Client: The surface my minibinder covers spans helices, strands and loops of 5-formyltetrahydrofolate cyclo-ligase from Chlamydiota.

The target sequence is: MTYTKNKIRKEFIKIRNEIPFTRRAIAEKKAFKKIYSLNFSKILSFAPKTKEINIWNLNKKLAFENKLYLPKTVANELQIYEITDLDTQLIKGKFNILEPDPSKCKKADSIDISCVLVPAIVFDKNNNRLGYGRGFYDRFLKDLTCPILGIGFLEQLSKNMLPIEKHDIKLNHLLLF

The starting binder is: MAKLDPKNNFNQIDDDDVEDYNQLFNPRERRAFRRLLRRARSAGSSSRSSSAFLDGLQSLIRASSSRIREEEE

Co-folded model of the target and the binder:
């Protein structure tokens, strides 16, 4: 299982890395429009890594409207923080990924979240995903009752079913652009 | 949440989506996309039609992406 998951991760990381600039721009515009139109009041978004679908423009608008929450990894768990200003409340954390600065923003409780946006390396047609294998999202999401949306490029959809384990969390919907 | 259909894994392609893909595609790819859209409409709301549509769209996007990558290099 783990070896097979790692092989699939490597394949789809390459696929995602190879998505051209102009294709990315179109997908990212569509993602902004679609996700914003869903009109959730308290959104746990993500800080996109270099090759993930870039939703920073969405995050900026959500922060301005007091709707944005972002995660920070602390000792293998996710903490979530309310973000109202992307320029002053983020810091580069581990792995050079932007994350909330706890000295500048308020920690939030997961009960406050009305929707979660979840990135991945790959998704399947049964709303499963593979991330980087640390289980951060799976442990955080297991007790949530709000909609959990997978966000990515259409190229990240596997034609084959992903290998899944008992603790892997199934998403509610996929929004692939 | 009324805009999310619990029976669908992928959001429906609307007119703005068609316009955006046509901006990406060249004339040959646009013809293939039109055929894909017609097949989806003819098949109605069946879940197999939705899966086949996604496979077709992904294949078309991947072909278009290969062409664009060569153009950008």
């Amino acid at each position: 299982m783990t070896y097979t998951k790692n092989k699939i991760r490597k394949e789809f990381i390459k696929i995602r890395n190879e998505i051209p600039f102009t294709r990315r721009a179109i997908a990212e515009k569509k993602a902004f429009k679609k996700i914003y139109s869903l009109n959730f009041s308290k959104i746990l978004s993500f800080a996109p890594k270099t090759k993930e679908i870039n939703i920073w423009n969405l995050n900026k608008k959500l922060a301005f409207e007091n709707k944005l929450y972002l995660p920070k990894t602390v000792a293998n768990e996710l903490q979530i923080y309310e973000i109202t200003d992307l320029d002053t409340q983020l810091i580069k954390g581990k792995f050079n990924i932007l994350e909330p600065d706890p000295s500048k923003c308020k920690k939030a409780d997961s009960i406050d979240i009305s929707c979660v946006l979840v990135p991945a390396i790959v998704f399947d047609k049964n709303n499963n995903r593979l991330g980087y294998g640390r289980g951060f999202y799976d442990r955080f999401l297991k007790d949530l009752t709000c909609p959990i949306l997978g966000i990515g490029f259409l190229e990240q959809l596997s034609k084959n079913m992903l290998p899944i384990e008992k603790h892997d969390i199934k998403l509610n919907h996929l929004l692939l652009f | 949440m009324a805009k999310l259909d619990p029976k669908n894994n992928f959001n429906q392609i609307d007119d703005d989506d068609v316009e955006d893909y046509n901006q990406l595609f060249n004339p040959r790819e646009r013809r293939a996309f039109r055929r894909l859209l017609r097949r989806a409409r003819s098949a109605g709301s069946s879940s197999r039609s939705s899966s086949a549509f996604l496979d077709g769209l992904q294949s078309l996007i991947r072909a278009s992406s290969s062409r664009i990558r060569e153009e950008e290099e």

How do they fit together?

Consultant: The binder's opening loop lies along target strand residues H173 to L176. Its first helix brings acidic side chains to target K29, K30 and K33, while its third helix covers target P20, L154 and E155. The structures and outcomes here all come from computation, with no measured affinities behind them.

Client: The first round makes N9Y, Q12D, I61L and S64A. What happens?

Consultant: Together they are expected to enhance affinity, and all are carried forward. In the binder's loop, N9 hydrogen bonds to the backbone of target K125 and L174, whereas Y9 rests against both and pairs its backbone with target L176. Binder D12 adds a backbone hydrogen bond to target K30. In the third helix, L61 keeps isoleucine's partners and position 64 has no lasting contact. The loop's new fit may explain the gain, but no edit is isolated.

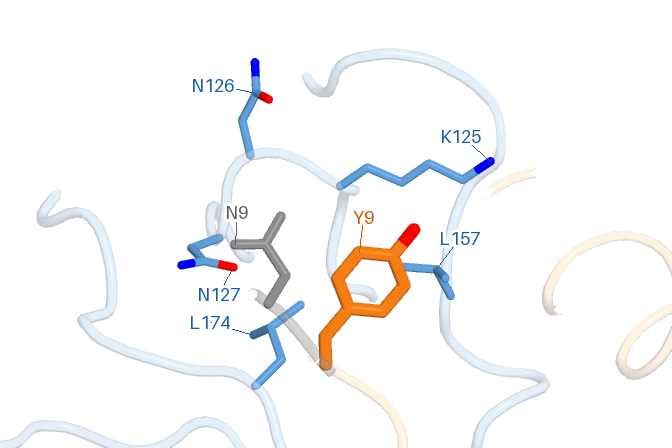
N9Y near target K125, N127 and L174, with the old side chain gray, the new one orange and target residues blue. Only one of the repeated predictions is pictured each time, with dashes for its possible hydrogen bonds; the text counts only contacts that most of the models share.

Client: What about L4T with R69Y?

Consultant: The pair is computed to be unfavorable against the best design so far. Binder L4 nestles against target L38, L149 and H173, but the smaller, more polar threonine only grazes H173. In the third helix, Y69 still meets target E18 but cannot keep arginine's salt bridge. Either loss could matter.

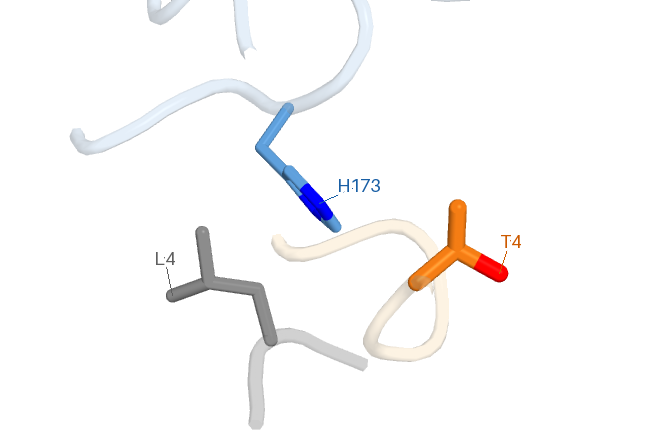
L4T beside target H173, with the old binder laid onto the new pose.

Client: And D55Y, Q58N and S65Y, all in the third helix?

Consultant: They are expected to reduce affinity greatly. The variant has no reliable placement, so only the old contacts offer clues. Binder D55 forms a salt bridge with target K125, Q58 hydrogen bonds to the backbone of target L154, E155 and L157, and S65 sits against target P20. Lost charge, shorter reach or added bulk could each be responsible.

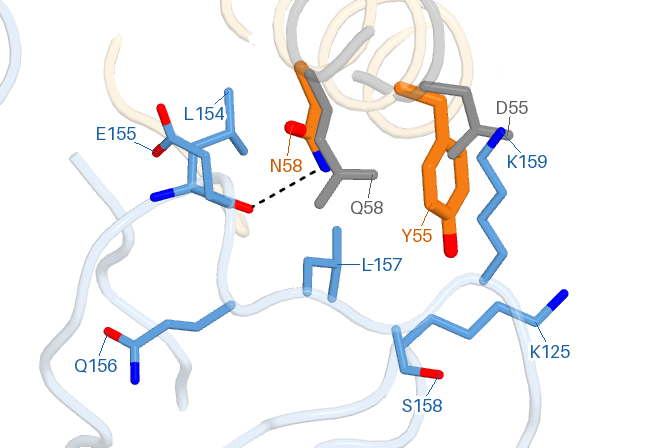
Q58N and D55Y with target K125, L154, E155 and L157.

Client: How do N11Y and Q58F fare?

Consultant: This round is computed to be strongly unfavorable. Binder F58 lies against target L154, E155 and K159, but its ring cannot make glutamine's hydrogen bonds to the target backbone. In the loop, N11 touches target K30 and K34, while Y11 finds no stable partner. The added aromatic surface seems a poor trade for those contacts.

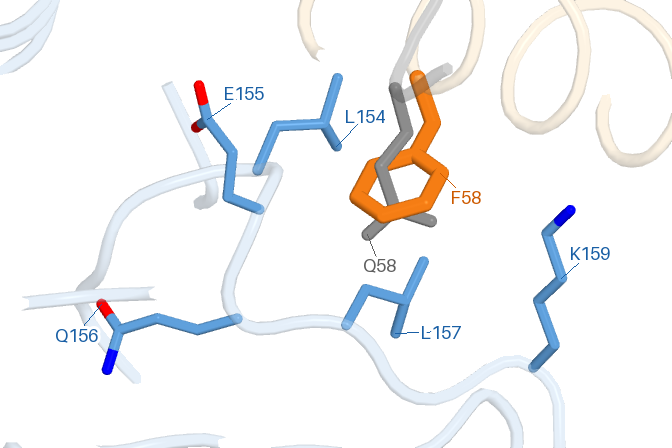
Q58F among target L154, E155, L157 and K159.

Client: Next come P6Y, N8I, L24K and L61Y.

Consultant: That set is expected to reduce affinity sharply, and where the binder sits becomes uncertain. Beforehand, binder P6 meets target H173 and N8 skims target L174. Binder L24 covers target T22, R23 and I26, and L61 covers target R23, L154 and E155. A lysine near that arginine might be repelled, and a tyrosine at 61 might crowd the site, though both ideas are conjecture.

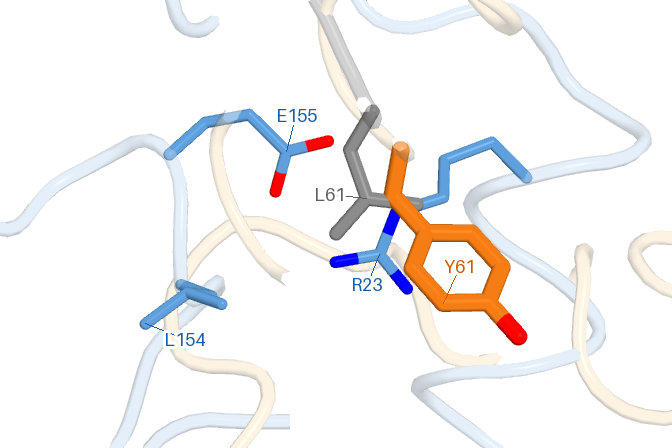
L61Y by target R23, L154 and E155, with the variant laid onto the earlier design's pose.

Client: What do D5S, I13L and L24V do?

Consultant: They are computed to be highly unfavorable. In the first helix, the shorter V24 keeps target R23 and I26 but loses T22. In the loop, S5 gains a backbone hydrogen bond to target H173, and position 13 still only brushes target K30. Binder Y9 also loses its backbone pairing with target L176, so the cost may be shared between helix and loop.

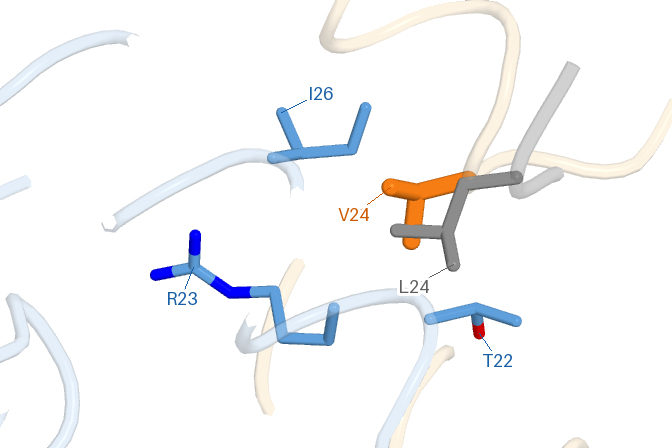
L24V against target T22, R23 and I26.

Client: How about M1L, A2E and L57V?

Consultant: Predicted affinity is essentially unchanged, so the best design so far stands. At the binder's tip, L1 keeps target F40 and trades L38 for P147, while E2 gives up alanine's faint touch on target L38. Binder V57 meets target L154 as leucine does, suggesting that a smaller hydrophobic residue can serve there.

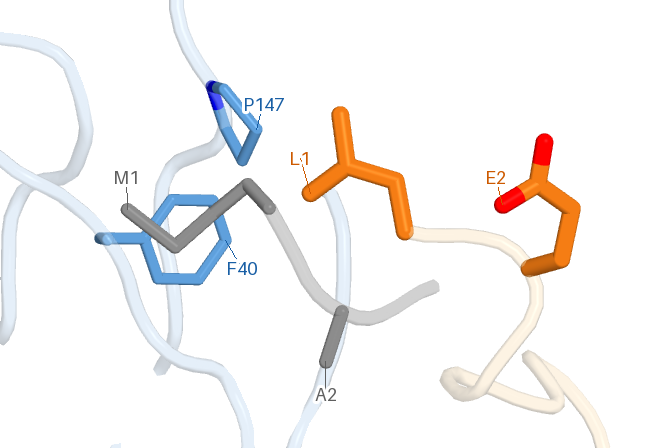
M1L and A2E near target F40 and P147, with the old binder laid onto the new pose.

Client: What follows from F10M, Y21F, L61F and I68T?

Consultant: The combination is computed to be unfavorable. Binder F10 touches target L154, L176 and F177, and methionine drops L154. Binder T68 loses isoleucine's hold on target P20. Meanwhile F21 gains packing against target I26 and K30, and F61 keeps leucine's partners. The lost hydrophobic contacts may outweigh the new ones.

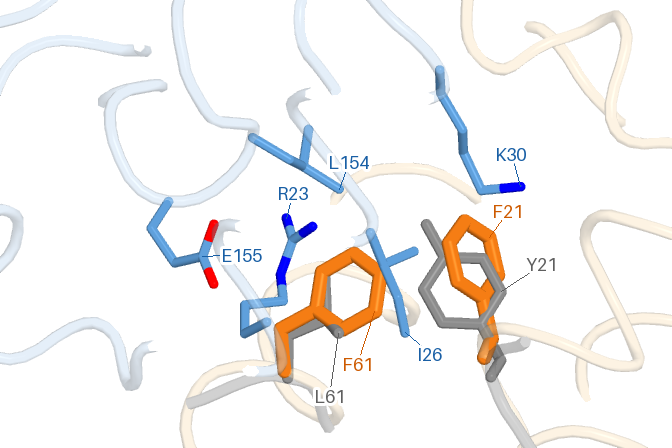
L61F and Y21F with target R23, I26, K30, L154 and E155.

Client: And the round with D20F and Q58S?

Consultant: It is expected to reduce affinity by a wide margin. In the first helix, F20 lies against target R23 and I26 but forfeits aspartate's salt bridge to K29. Binder S58 still hydrogen bonds to the backbone of target L154 and L157, yet loses glutamine's bond to E155 and its packing. Both original residues plausibly match their polar partners better.

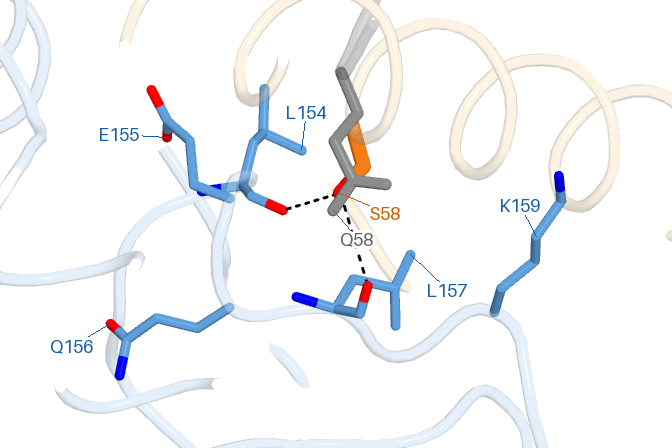
Q58S beside target L154, E155 and L157.

Client: What of M1E, F10I, D12H and L57N?

Consultant: These are computed to be very unfavorable, with no dependable arrangement of the complex. Binder M1 normally rests on target L38 and F40, and L57 on target L154, so polar replacements may suit those greasy spots poorly. The edits could also disturb binder F10's packing and D12's backbone bond to target K30.

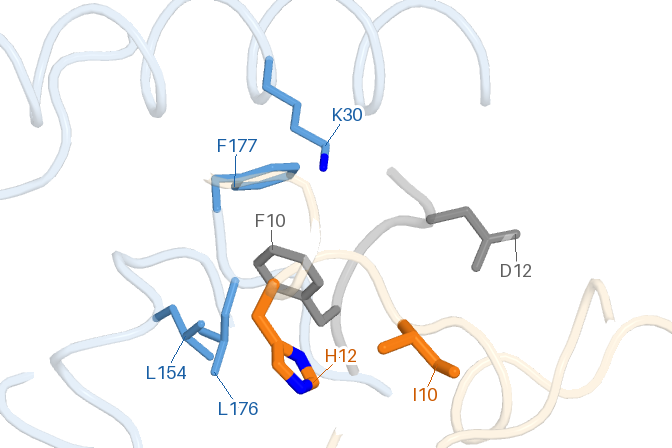
F10I and D12H near target K30, L154, L176 and F177, with the variant laid onto the earlier design's pose.

Client: Then P6K, N8L, D20Y and S65E?

Consultant: They are expected to reduce affinity severely, and the new contacts cannot be trusted. D20Y removes the charge that pairs with target K29, while P6K and S65E put charges where the binder meets target H173 and P20. Binder N8 has little contact to lose. The cause remains unresolved.

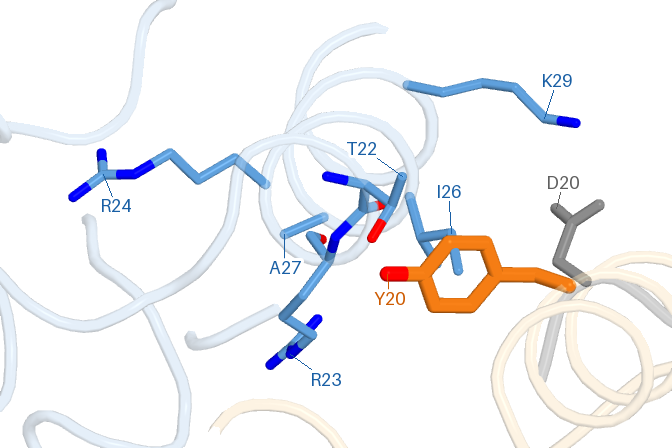
D20Y near target R23, I26 and K29, with the variant laid onto the earlier design's pose.

Client: How do Y9R, L24F, A43S and L57F turn out?

Consultant: The computed effect is strongly unfavorable. Binder R9 hydrogen bonds to the backbone of target K125, but loses tyrosine's packing and the backbone pairing with target L176. Binder F24 and F57 keep the leucines' partners, and position 43, in the second helix, stays off the interface. The loop is the most visible suspect, although the larger rings could also fit less well.

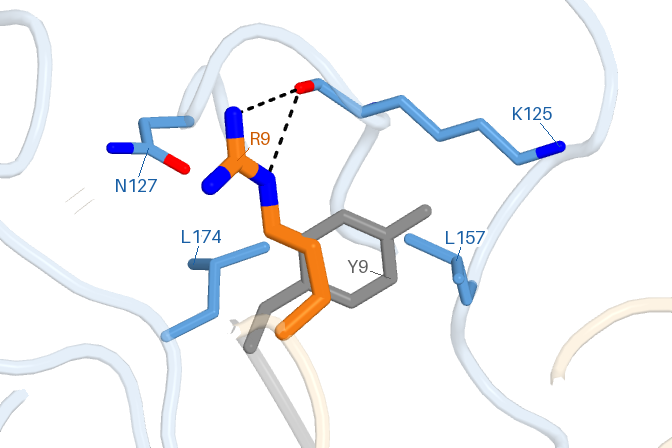
Y9R with target K125, N127, L157 and L174.

Client: What about D12E and L24Y?

Consultant: This pair is expected to reduce affinity. Binder E12 gains a salt bridge to target K34 in place of the backbone bond to K30, and Y24 retains leucine's neighbors. Binder Y9 loses its contacts with target L174 and L176, so the new salt bridge may come at the price of a shifted loop.

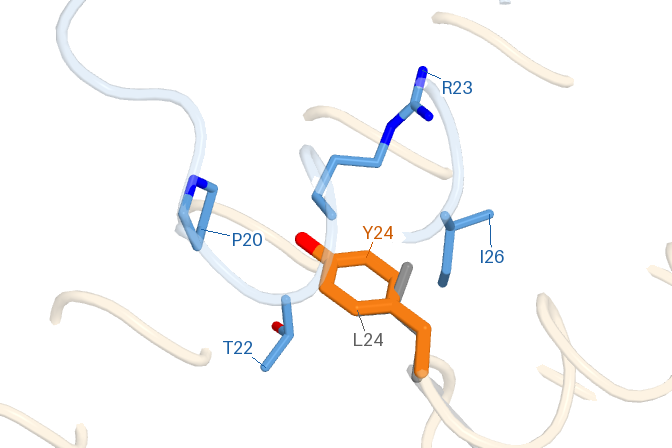
L24Y against target P20, T22, R23 and I26.

Client: And I13E with R62K?

Consultant: They are computed to be unfavorable. In the third helix, R62 hydrogen bonds to the backbone of target E155, which lysine hardly reaches, so positive charge alone may not be enough. Binder E13 loses a slight touch on target K30, and nearby F10 and N11 also shed packing, leaving either edit a possible cause.

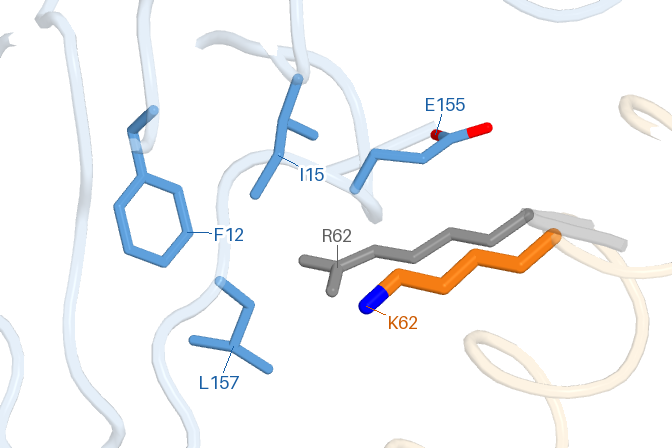
R62K near target F12, I15, E155 and L157.

Client: What do N11L, L54S and S59D bring?

Consultant: They are expected to enhance affinity, giving a new best design so far. Binder L11 keeps asparagine's contacts with target K30 and K34 and adds the hydrophobic F177. In the third helix, D59 turns serine's glancing contact with target K159 into a salt bridge, while position 54 makes only light contact before and after. Both the packing and the charge pairing plausibly help.

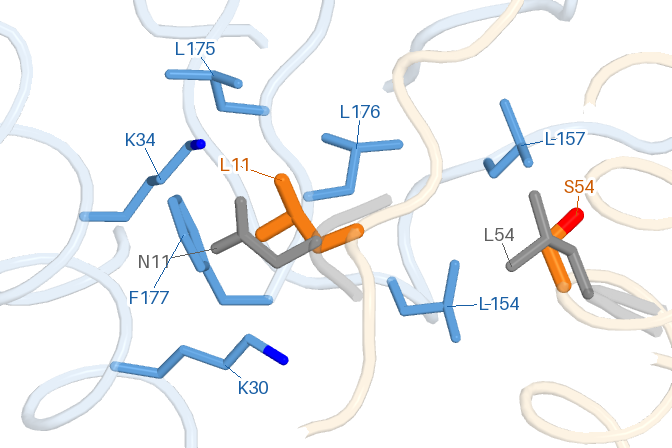
N11L and L54S with target K30, K34, L154, L157 and F177.

Client: How does that design respond to F10G and E73Q?

Consultant: The edits are computed to be favorable, and both are kept. By now binder F10 has no persistent target contact, and glycine lightly touches target K30, K34, L174, L175 and F177. Around it, Y9 gains packing on target L176, L11 exchanges target K34 and F177 for L154, and D12 forms a salt bridge with target K34. Glycine's flexibility may let the loop settle. The binder's terminal position 73 stays unengaged, though its effect is not separated out.

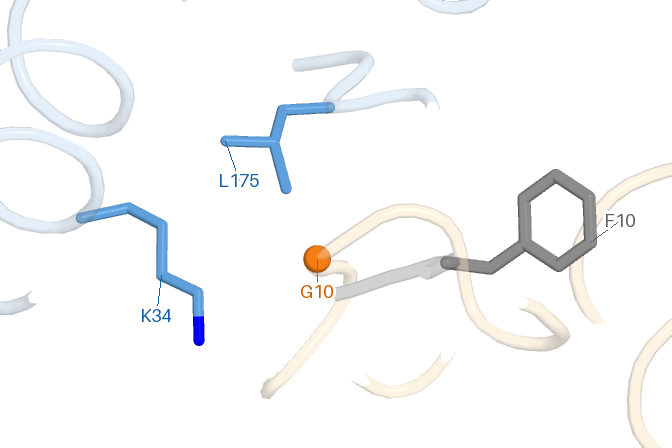
F10G near target K34 and L175, with the old binder laid onto the new pose.

Client: And A40L with S66A?

Consultant: That round is computed to be neutral, and neither edit is kept. These positions, in the binder's second and third helices, make no lasting target contact before or after, which fits the outcome.

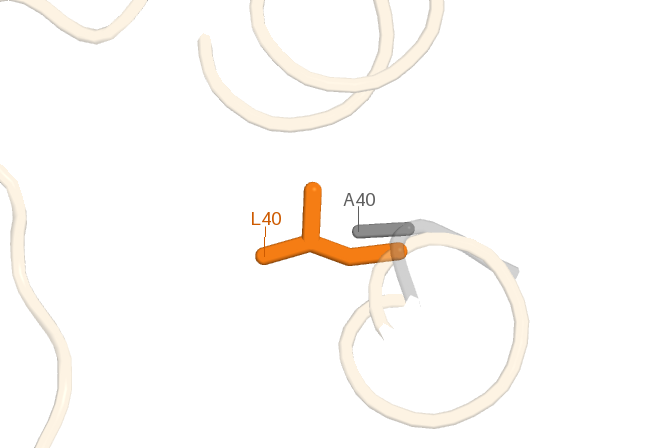
A40L, with no target residue close enough to be drawn.

Client: Which design is best overall?

Consultant: The one carrying N9Y, F10G, N11L, Q12D, L54S, S59D, I61L, S64A and E73Q. Together these are expected to enhance affinity greatly over the start, and the interface is predicted with confidence.

Its sequence is: MAKLDPKNYGLDIDDDDVEDYNQLFNPRERRAFRRLLRRARSAGSSSRSSSAFSDGLQDLLRAASSRIREEEQ

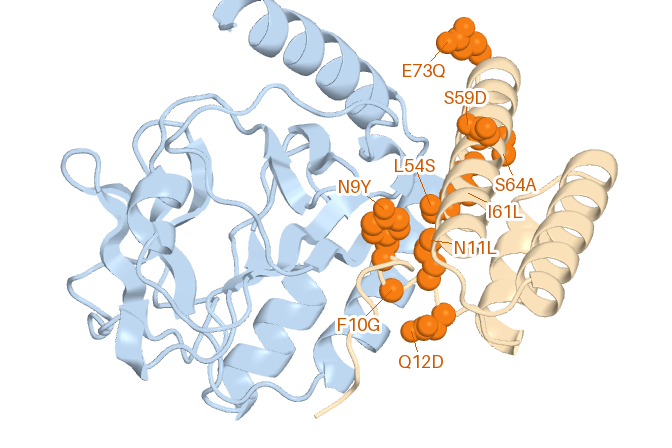
The whole final complex, with the target pale blue, the binder pale orange and side chains that differ from the start as orange spheres.

Client: So what does this target want from a binder?

Consultant: Since the edits come in groups, preferences at single positions are inferences. The predictions favor a binder loop with tyrosine at 9, pairing its backbone with target L176, followed by a flexible glycine and a hydrophobic leucine. They also favor acids facing the target's lysines: binder D12 with K34, D17 with K30 and K33, D20 with K29, D55 with K125, and D59 with K159.

In the helices, they favor leucine at binder 24 and 61 around target R23, and an aliphatic residue at 57 against target L154. Binder Q58 and R62 supply hydrogen bonds to the target backbone, I68 covers target P20, and R69 pairs with target E18.

The predictions discourage combinations that swap the acids at binder 20 or 55 for aromatics, replace Q58 or L24, put polar residues at 4, 57 or 68, or pull the loop's backbone away from target L176.